# Side-chain changes in a nanobody against an SRPBCC protein

The target was an SRPBCC domain-containing protein from the Bacteroidota/Chlorobiota group.

Target sequence: MADINHRITIKASAKKIYELIATKEGIQKWLTKEDGWKIKGKENLGDTLLFYFGENHHEMRVSKLETNKEVKWDCTVGHPEWIGTSVTFIIESKGDENILHFAHKGWTKQTNFFKQCNQVWEGSLIDIKNVVEAK

Starting nanobody, numbered sequentially: QVQLVESGGGLVQAEGSLRLSCLVSGDLLLDLNMGWYRQAPGKQREFVARIDITGKIDYADSVRGRFTISKDNSKKTLYLQMGSLQPEDTAVYYCRLSFIRGYWGQGTQVTVSS

Backbone model:
């Protein structure tokens, strides 16, 4: 088992950060739009978010929502190496700033695709920071 | 760091051919969505061709039958073979990789003279 872990400090409220990771509208602000990337489905606890990229998609079941603190997705359909893994976002308050802790847990091996996703997720946290810190 | 470097652009006569290359640096392999886009002066960037994450190939209608996208994973290179080139194919051509977020090359100029 292997995990991807990243963290980033964001100069924004926990509420603004949470909205970017817990809502379809928020996620679409940092998800690339080209190549048919879009998000569908429902964002409530126990519901499934569908992340489309052209004719392919990942189904991510929302397994935890703790307002302004935590979002967890479990991958149930998609790339074979993603199925059975979990994505977590945890917001830690630190004075006037927040630390966003990211994990993508439960990979069976550190494949080339694992390494690519590690780089992609690191960049995604930077994208989230840039969106939420923009005026 | 992922970097995409296009090459192979230039000036070519109508009905001519060019082959574009896109070298992908870093630890990424060509296992993501991969494609070519182009932007002519004064126009929005438009889709040209794609190999998706499952290996399925798609083309814009304007280039279908004239352009061929391919890849060579051992060389970390994405290709666009362009045949039967016309003046309306004149554009900056961009290599793109995407999965959740997008990566763009800096582009290579293709100019087709009549």
């Amino acid at each position: 088992m292997a995990d991807i872990n990243h963290r980033i400090t964001i100069k924004a409220s926990a509420k603004k950060i949470y909205e970017l990771i817990a809502t379809k509208e928020g996620i679409q602000k940092w998800l690339t739009k080209e190549d048919g990337w879009k998000i569908k489905g429902k964002e409530n606890l126990g519901d499934t978010l569908l992340f489309y990229f052209g004719e392919n998609h990942h189904e991510m079941r929302v397994s935890k929502l703790e307002t302004n603190k935590e979002v967890k997705w479990d991958c149930t359909v998609g790339h074979p190496e993603w199925i059975g893994t979990s994505v977590t976002f945890i917001i830690e308050s630190k004075g006037d700033e927040n630390i966003l802790h990211f994990a993508h847990k439960g990979w069976t091996k550190q494949t080339n695709f694992f390494k690519q996703c590690n780089q992609v997720w690191e960049g995604s946290l930077i994208d989230i920071k840039n969106v939420v810190e923009a005026k | 760091q992922v970097q995409l470097v296009e090459s192979g652009g230039g000036l070519v006569q109508a009905e001519g051919s060019l082959r574009l290359s896109c070298l992908v640096s870093g630890d990424l392999l060509l296992d993501l969505n991969m494609g070519w886009y182009r932007q002519a002066p004064g126009k929005q960037r438009e889709f040209v061709a794609r190999i998706d994450i499952t290996g399925k190939i798609d083309y814009a209608d304007s280039v279908r039958g004239r352009f061929t996208i391919s890849k060579d994973n051992s060389k970390k290179t994405l290709y666009l073979q362009m045949g039967s080139l016309q003046p309306e194919d004149t554009a900056v051509y961009y290599c793109r990789l995407s999965f959740i977020r997008g990566y763009w090359g800096q582009g290579t100029q293709v100019t087709v003279s009549s």

The structures and binding effects described here, however plausible, were computed rather than measured.

## 1. L32M/K56R/R101D

In the starting nanobody, the first template, L32 lay against target F113 and Q116, and K56 paired with target E55. Binder R101 touched target V120 and G123 and formed a salt bridge with D127.

The mutant ranked far worse and could not be placed reliably on the target. Putting a negative charge near target D127 was a plausible cause, though the other changes may have contributed.

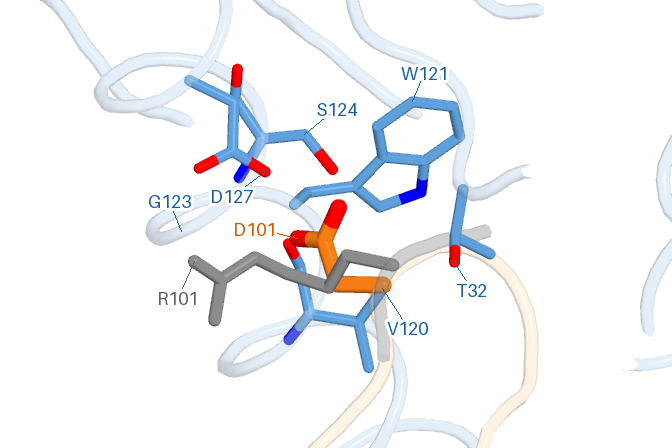
R101D overlaid on the template's pose, with the old side chain gray, the new one orange, and target residues, including V120 and D127, blue. The close-ups each come from a single predicted structure, whose polar contacts are dashed; only those that persist from model to model count as bonds in the text.

## 2. D27T/R96Y/S98H

Binder D27 grazed target Q116 and Q119. In CDR3, R96 hydrogen-bonded to target T32 and paired with the acidic E34 and D35, while S98 also bonded to target D35.

Together, the changes were expected to hurt. T27 gained a hydrogen bond to target Q119 and H98 rested against target E34 and W37, but Y96 found no lasting partner, and framework Y37 lost its bond to target D35. Leaving this acidic loop without its polar partners probably outweighed the gains.

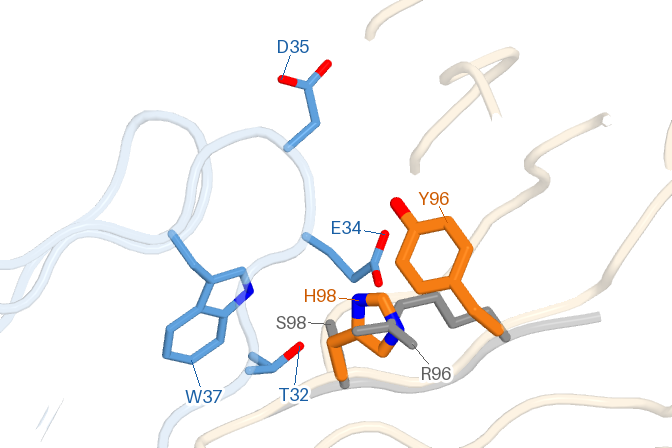
R96Y and S98H beside target T32, E34, D35 and W37.

## 3. I100V/Y103N

CDR3 residue I100 sat among target L31, W37, W82, V120 and W121, its backbone bonded to that of target T32. Binder Y103 leaned on target V120.

By the model, this mutant was far less likely to bind, and no dependable complex emerged. Both changes removed nonpolar surface, but this mutant could not separate their effects.

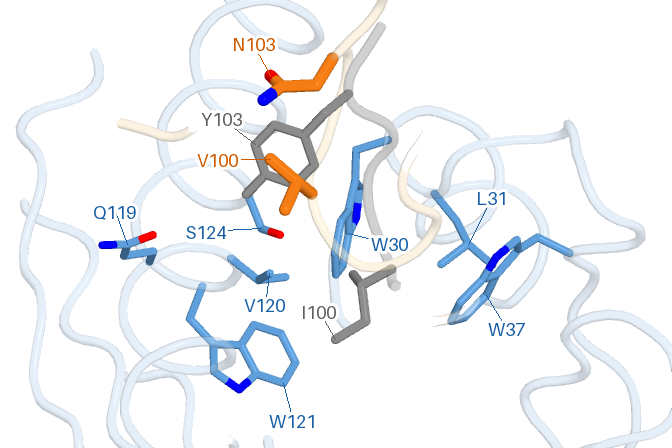
I100V and Y103N overlaid on the template's pose, near target L31, W37, V120 and W121.

## 4. Y103N

Here only the binder tyrosine lying against target V120 was replaced.

The change was predicted to be severely damaging, again leaving the binding mode unresolved. It could therefore account for the previous result without I100V. A small polar amide was presumably a poor substitute for an aromatic ring here.

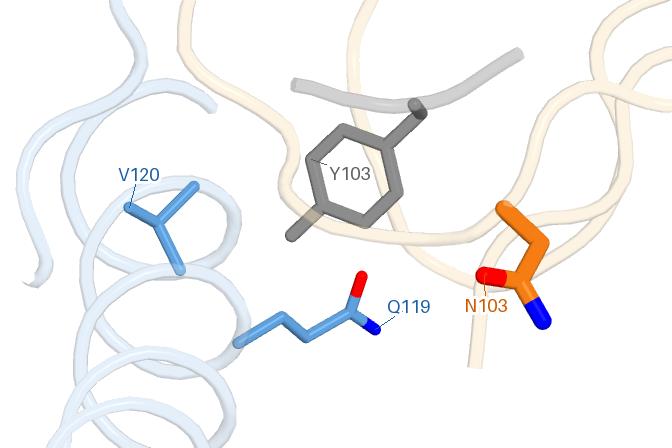
Y103N overlaid on the template's pose, beside target Q119 and V120.

## 5. L28F/L32Q/N33T

In CDR1, L28 touched target Q116, L32 met target F113 and Q116, and N33 brushed target W37 and F53.

This combination ranked far worse, with no trustworthy structure. Polar glutamine may have suited target F113 poorly, but no single change could be blamed.

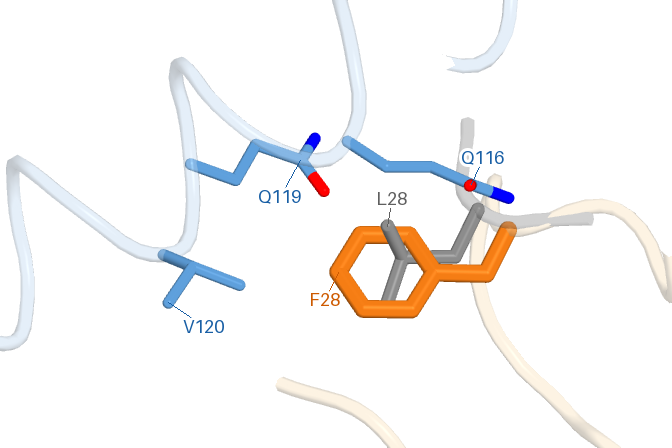
L28F near target Q116, Q119 and V120.

## 6. G102W

G102 in CDR3 made only glancing contact with target T32.

Tryptophan was expected to hurt greatly, and the nanobody's position became uncertain. Glycine fits tight spaces and allows unusual backbone angles, so the large ring may have crowded the target or distorted CDR3.

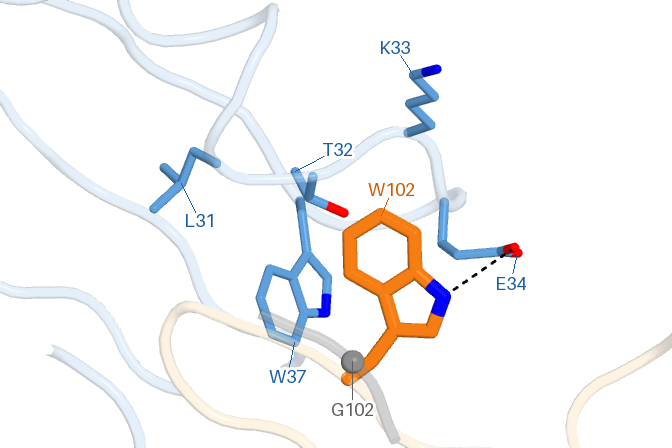
G102W beside target T32, K33, E34 and W37.

## 7. L29Y/F99L/I100L

Binder L29 touched target N112, and F99 reached target W37, F53, H58, W82, F113 and C117. Its neighbor I100 occupied the hydrophobic patch around target L31 and W121.

The set was predicted to be advantageous and became the template. Y29 kept target N112 and added packing and a backbone hydrogen bond with Q116. L99 settled against target W37, F113 and V120, while L100 retained isoleucine's contacts except target W82. Binder V2 and T54 newly met target Q119 and N56, respectively. A better fit along the target helix may have explained the shared gain.

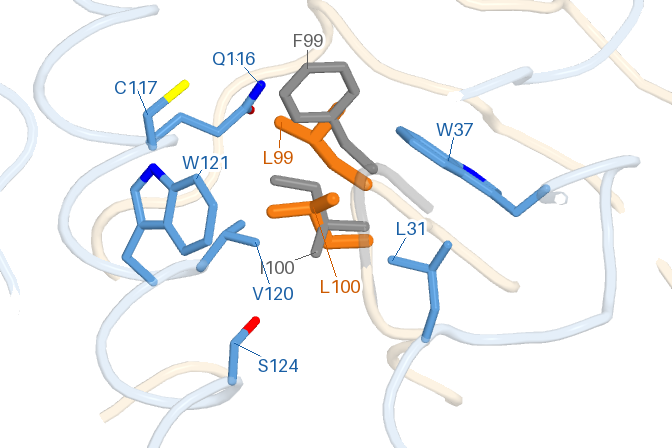
F99L and I100L among target L31, W37, V120 and W121.

## 8. L28Y/D31S

Binder L28 rested on target Q116. D31 touched target F113 and made a backbone hydrogen bond to Q116, but also lay near the negatively charged target E81.

The mutant ranked better, and both changes were carried forward. S31 nestled against target F113 and Q116, whereas Y28 only skimmed target Q116 and Q119. CDR2 gained contacts with target G54 and H79, although the recent binder V2 and T54 contacts disappeared, as did R96's salt bridge to target D35. Relief of charge repulsion was a likely reason, but D31S was never tested alone.

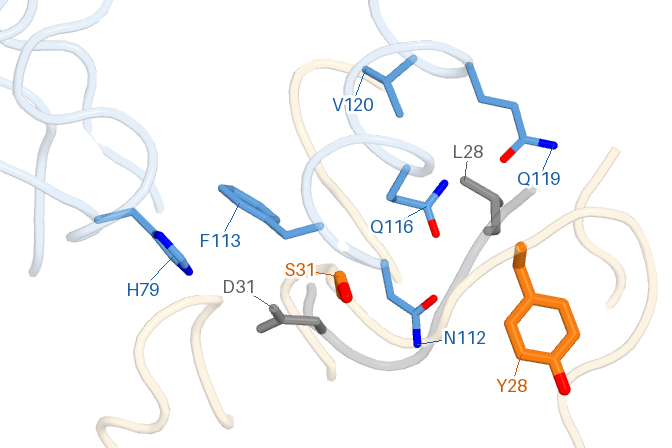
L28Y and D31S near target H79, F113, Q116 and Q119.

## 9. Y29F

In this template, Y29 stretched along target N112, K115, Q116 and Q119, with a backbone hydrogen bond to Q116.

Removing its hydroxyl made the nanobody less likely to bind, by the model. F29 kept only the interactions with target Q116, suggesting that the hydroxyl helped seat the ring along this polar helix face.

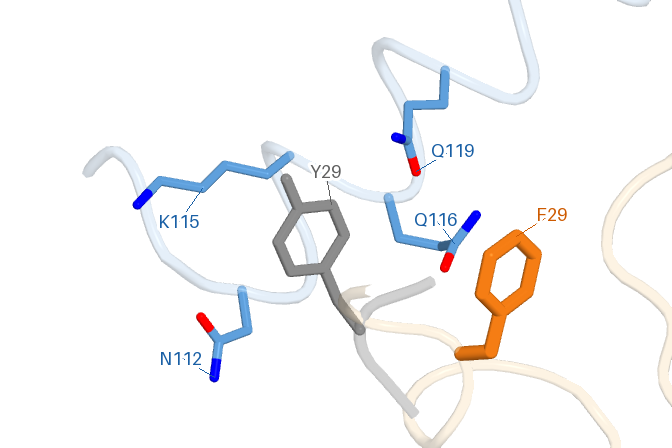
Y29F beside target N112, K115, Q116 and Q119.

## 10. R50M/S98N

R50 in CDR2 touched target G54, while binder S98 lay against target W37 and hydrogen-bonded to it.

The pair was predicted to be highly damaging and yielded no reliable complex. Asparagine may have been too large for serine's place, or losing arginine's charge may have mattered near the acidic target loops.

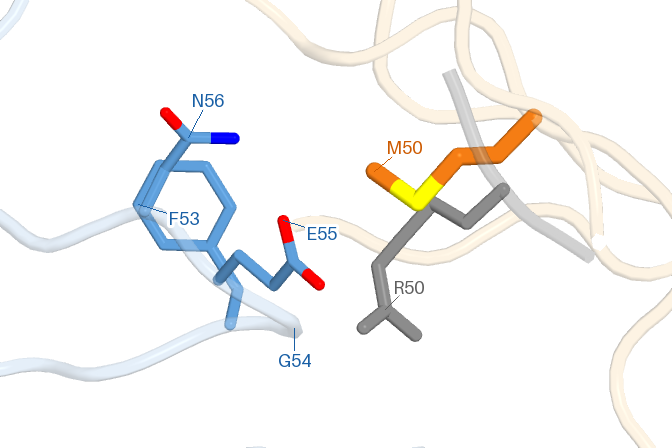
R50M beside target F53, G54, E55 and N56.

## 11. D27S/D52S/S98G

Binder D27 made a backbone hydrogen bond to target Q119. D52 touched target F53 and bonded to N56, and S98 bonded to target W37.

These changes ranked far worse, leaving no credible arrangement to inspect. Lost side-chain hydrogen bonds or a more flexible CDR3 could have been responsible.

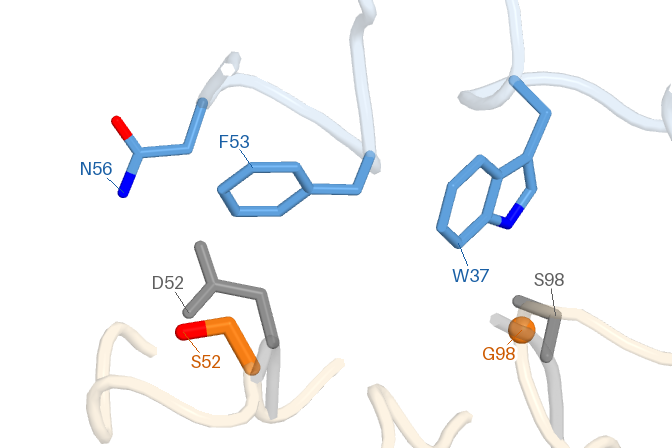
D52S and S98G overlaid on the template's pose, near target W37, F53 and N56.

## 12. Y103W

By this stage, binder Y103 had no persistent contact with the target.

Tryptophan was expected to help and joined the template. W103 only grazed target V120, so the contacts did not explain the gain. Taken with Y103N, the result suggested that a large aromatic residue might support the shape of CDR3.

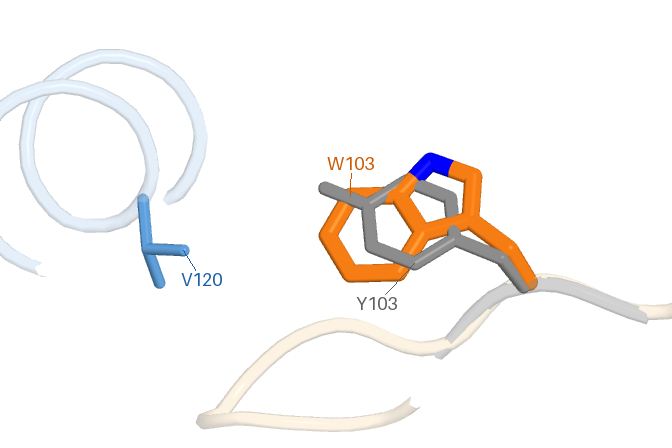
Y103W beside target V120.

## 13. N33T/I53W/L100M

Binder N33 hydrogen-bonded to the backbone of target F53, and binder I53 sat among target F53, H79 and F113. L100 contacted target L31, W37, V120 and W121.

By the model, the mutant was much less likely to bind. T33 lost the hydrogen bond, W53 exchanged target F113 for H58, G78 and P80, and M100 lost target W37. Binder Y28 and Y37 gained hydrogen bonds, but Y29 gave up much of its helix packing. The bulky tryptophan may have shifted the interface, although its effect was not isolated.

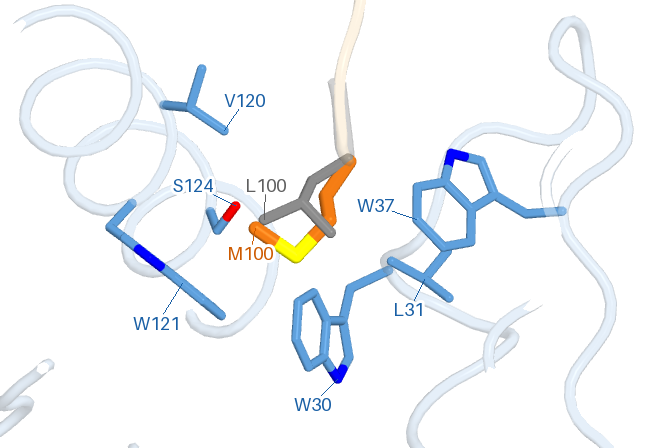
L100M among target L31, W37, V120 and W121.

## 14. Y28S/I53Q

Binder Y28 lightly touched target Q116 and Q119, while I53 bridged target F53, H79 and F113.

The changes were expected to hurt substantially. S28 remained peripheral, and Q53 no longer reached target F113. Despite new hydrogen bonds elsewhere, CDR1 lost contacts with target F53, Q116 and Q119. Glutamine probably matched the aromatic cluster less well than isoleucine, though Y28S could have contributed.

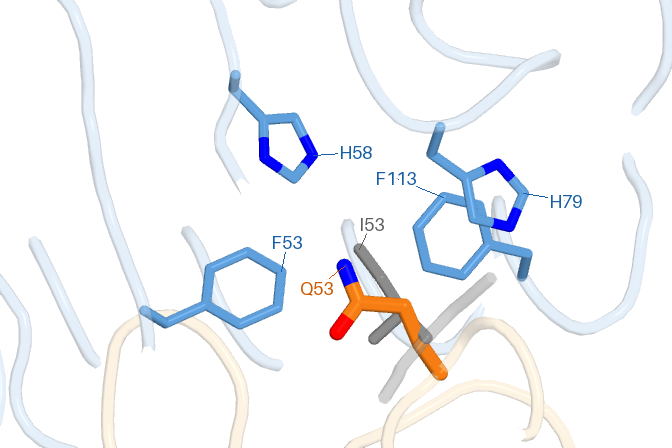
I53Q near target F53, H58, H79 and F113.

## 15. I53Y

This mutant changed only the CDR2 isoleucine between target F53, H79 and F113.

It ranked far worse. Y53 hydrogen-bonded to target H58 and kept H79, but left F53 and F113. The same CDR1 contacts vanished as in the previous mutant, despite polar gains elsewhere. Every replacement at this position lost target F113, suggesting that a compact, nonpolar side chain fitted best.

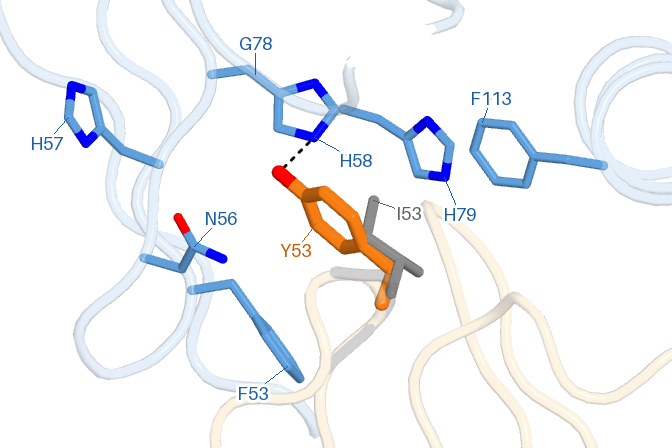
I53Y near target F53, H58, H79 and F113.

## 16. L99K

L99 in CDR3 was surrounded by target W37, F113, Q116, C117 and V120.

Lysine was predicted to be very damaging, and no convincing complex was obtained. The likely cost was burying a positive charge in a largely nonpolar pocket.

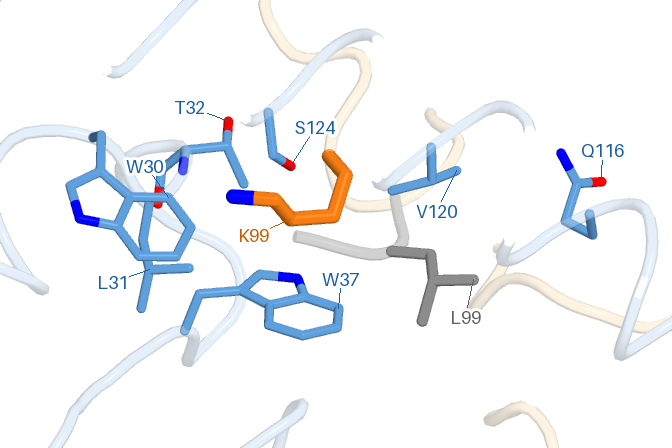
L99K overlaid on the template's pose, near target W37, Q116 and V120.

## What the predictions favored

The best design was mutant 12, which carried L28Y/L29Y/D31S/F99L/I100L/Y103W. It ranked far better than the start and had a confidently predicted interface.

Final sequence: QVQLVESGGGLVQAEGSLRLSCLVSGDYYLSLNMGWYRQAPGKQREFVARIDITGKIDYADSVRGRFTISKDNSKKTLYLQMGSLQPEDTAVYYCRLSLLRGWWGQGTQVTVSS

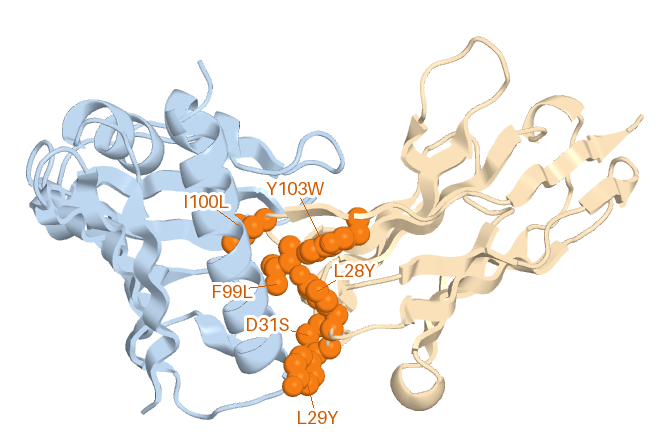
The final complex, with the target pale blue, the binder pale orange and the side chains that differ from the start as orange spheres.

The predictions favored an aliphatic core: binder L99 and L100 against the patch formed by target L31, W37, F113, V120 and W121, and binder I53 among target F53, H79 and F113. Polar partners bordered it, with binder Y37, R50, R96 and S98 around target D35, and binder R101 paired with target D127. In CDR1, the preferred design placed tyrosine at 29 along the target helix and a small, neutral residue at 31. Binder position 103 favored a large aromatic ring despite little direct contact.

The predictions argued against a charge at binder position 99, aromatic or polar replacements at 53, bulk at 102 and a small polar residue at 103. Less directly, since those changes came in groups, they also disfavored acidic side chains near target E81 or D127 and the removal of polar partners from the target's E34–D35 loop.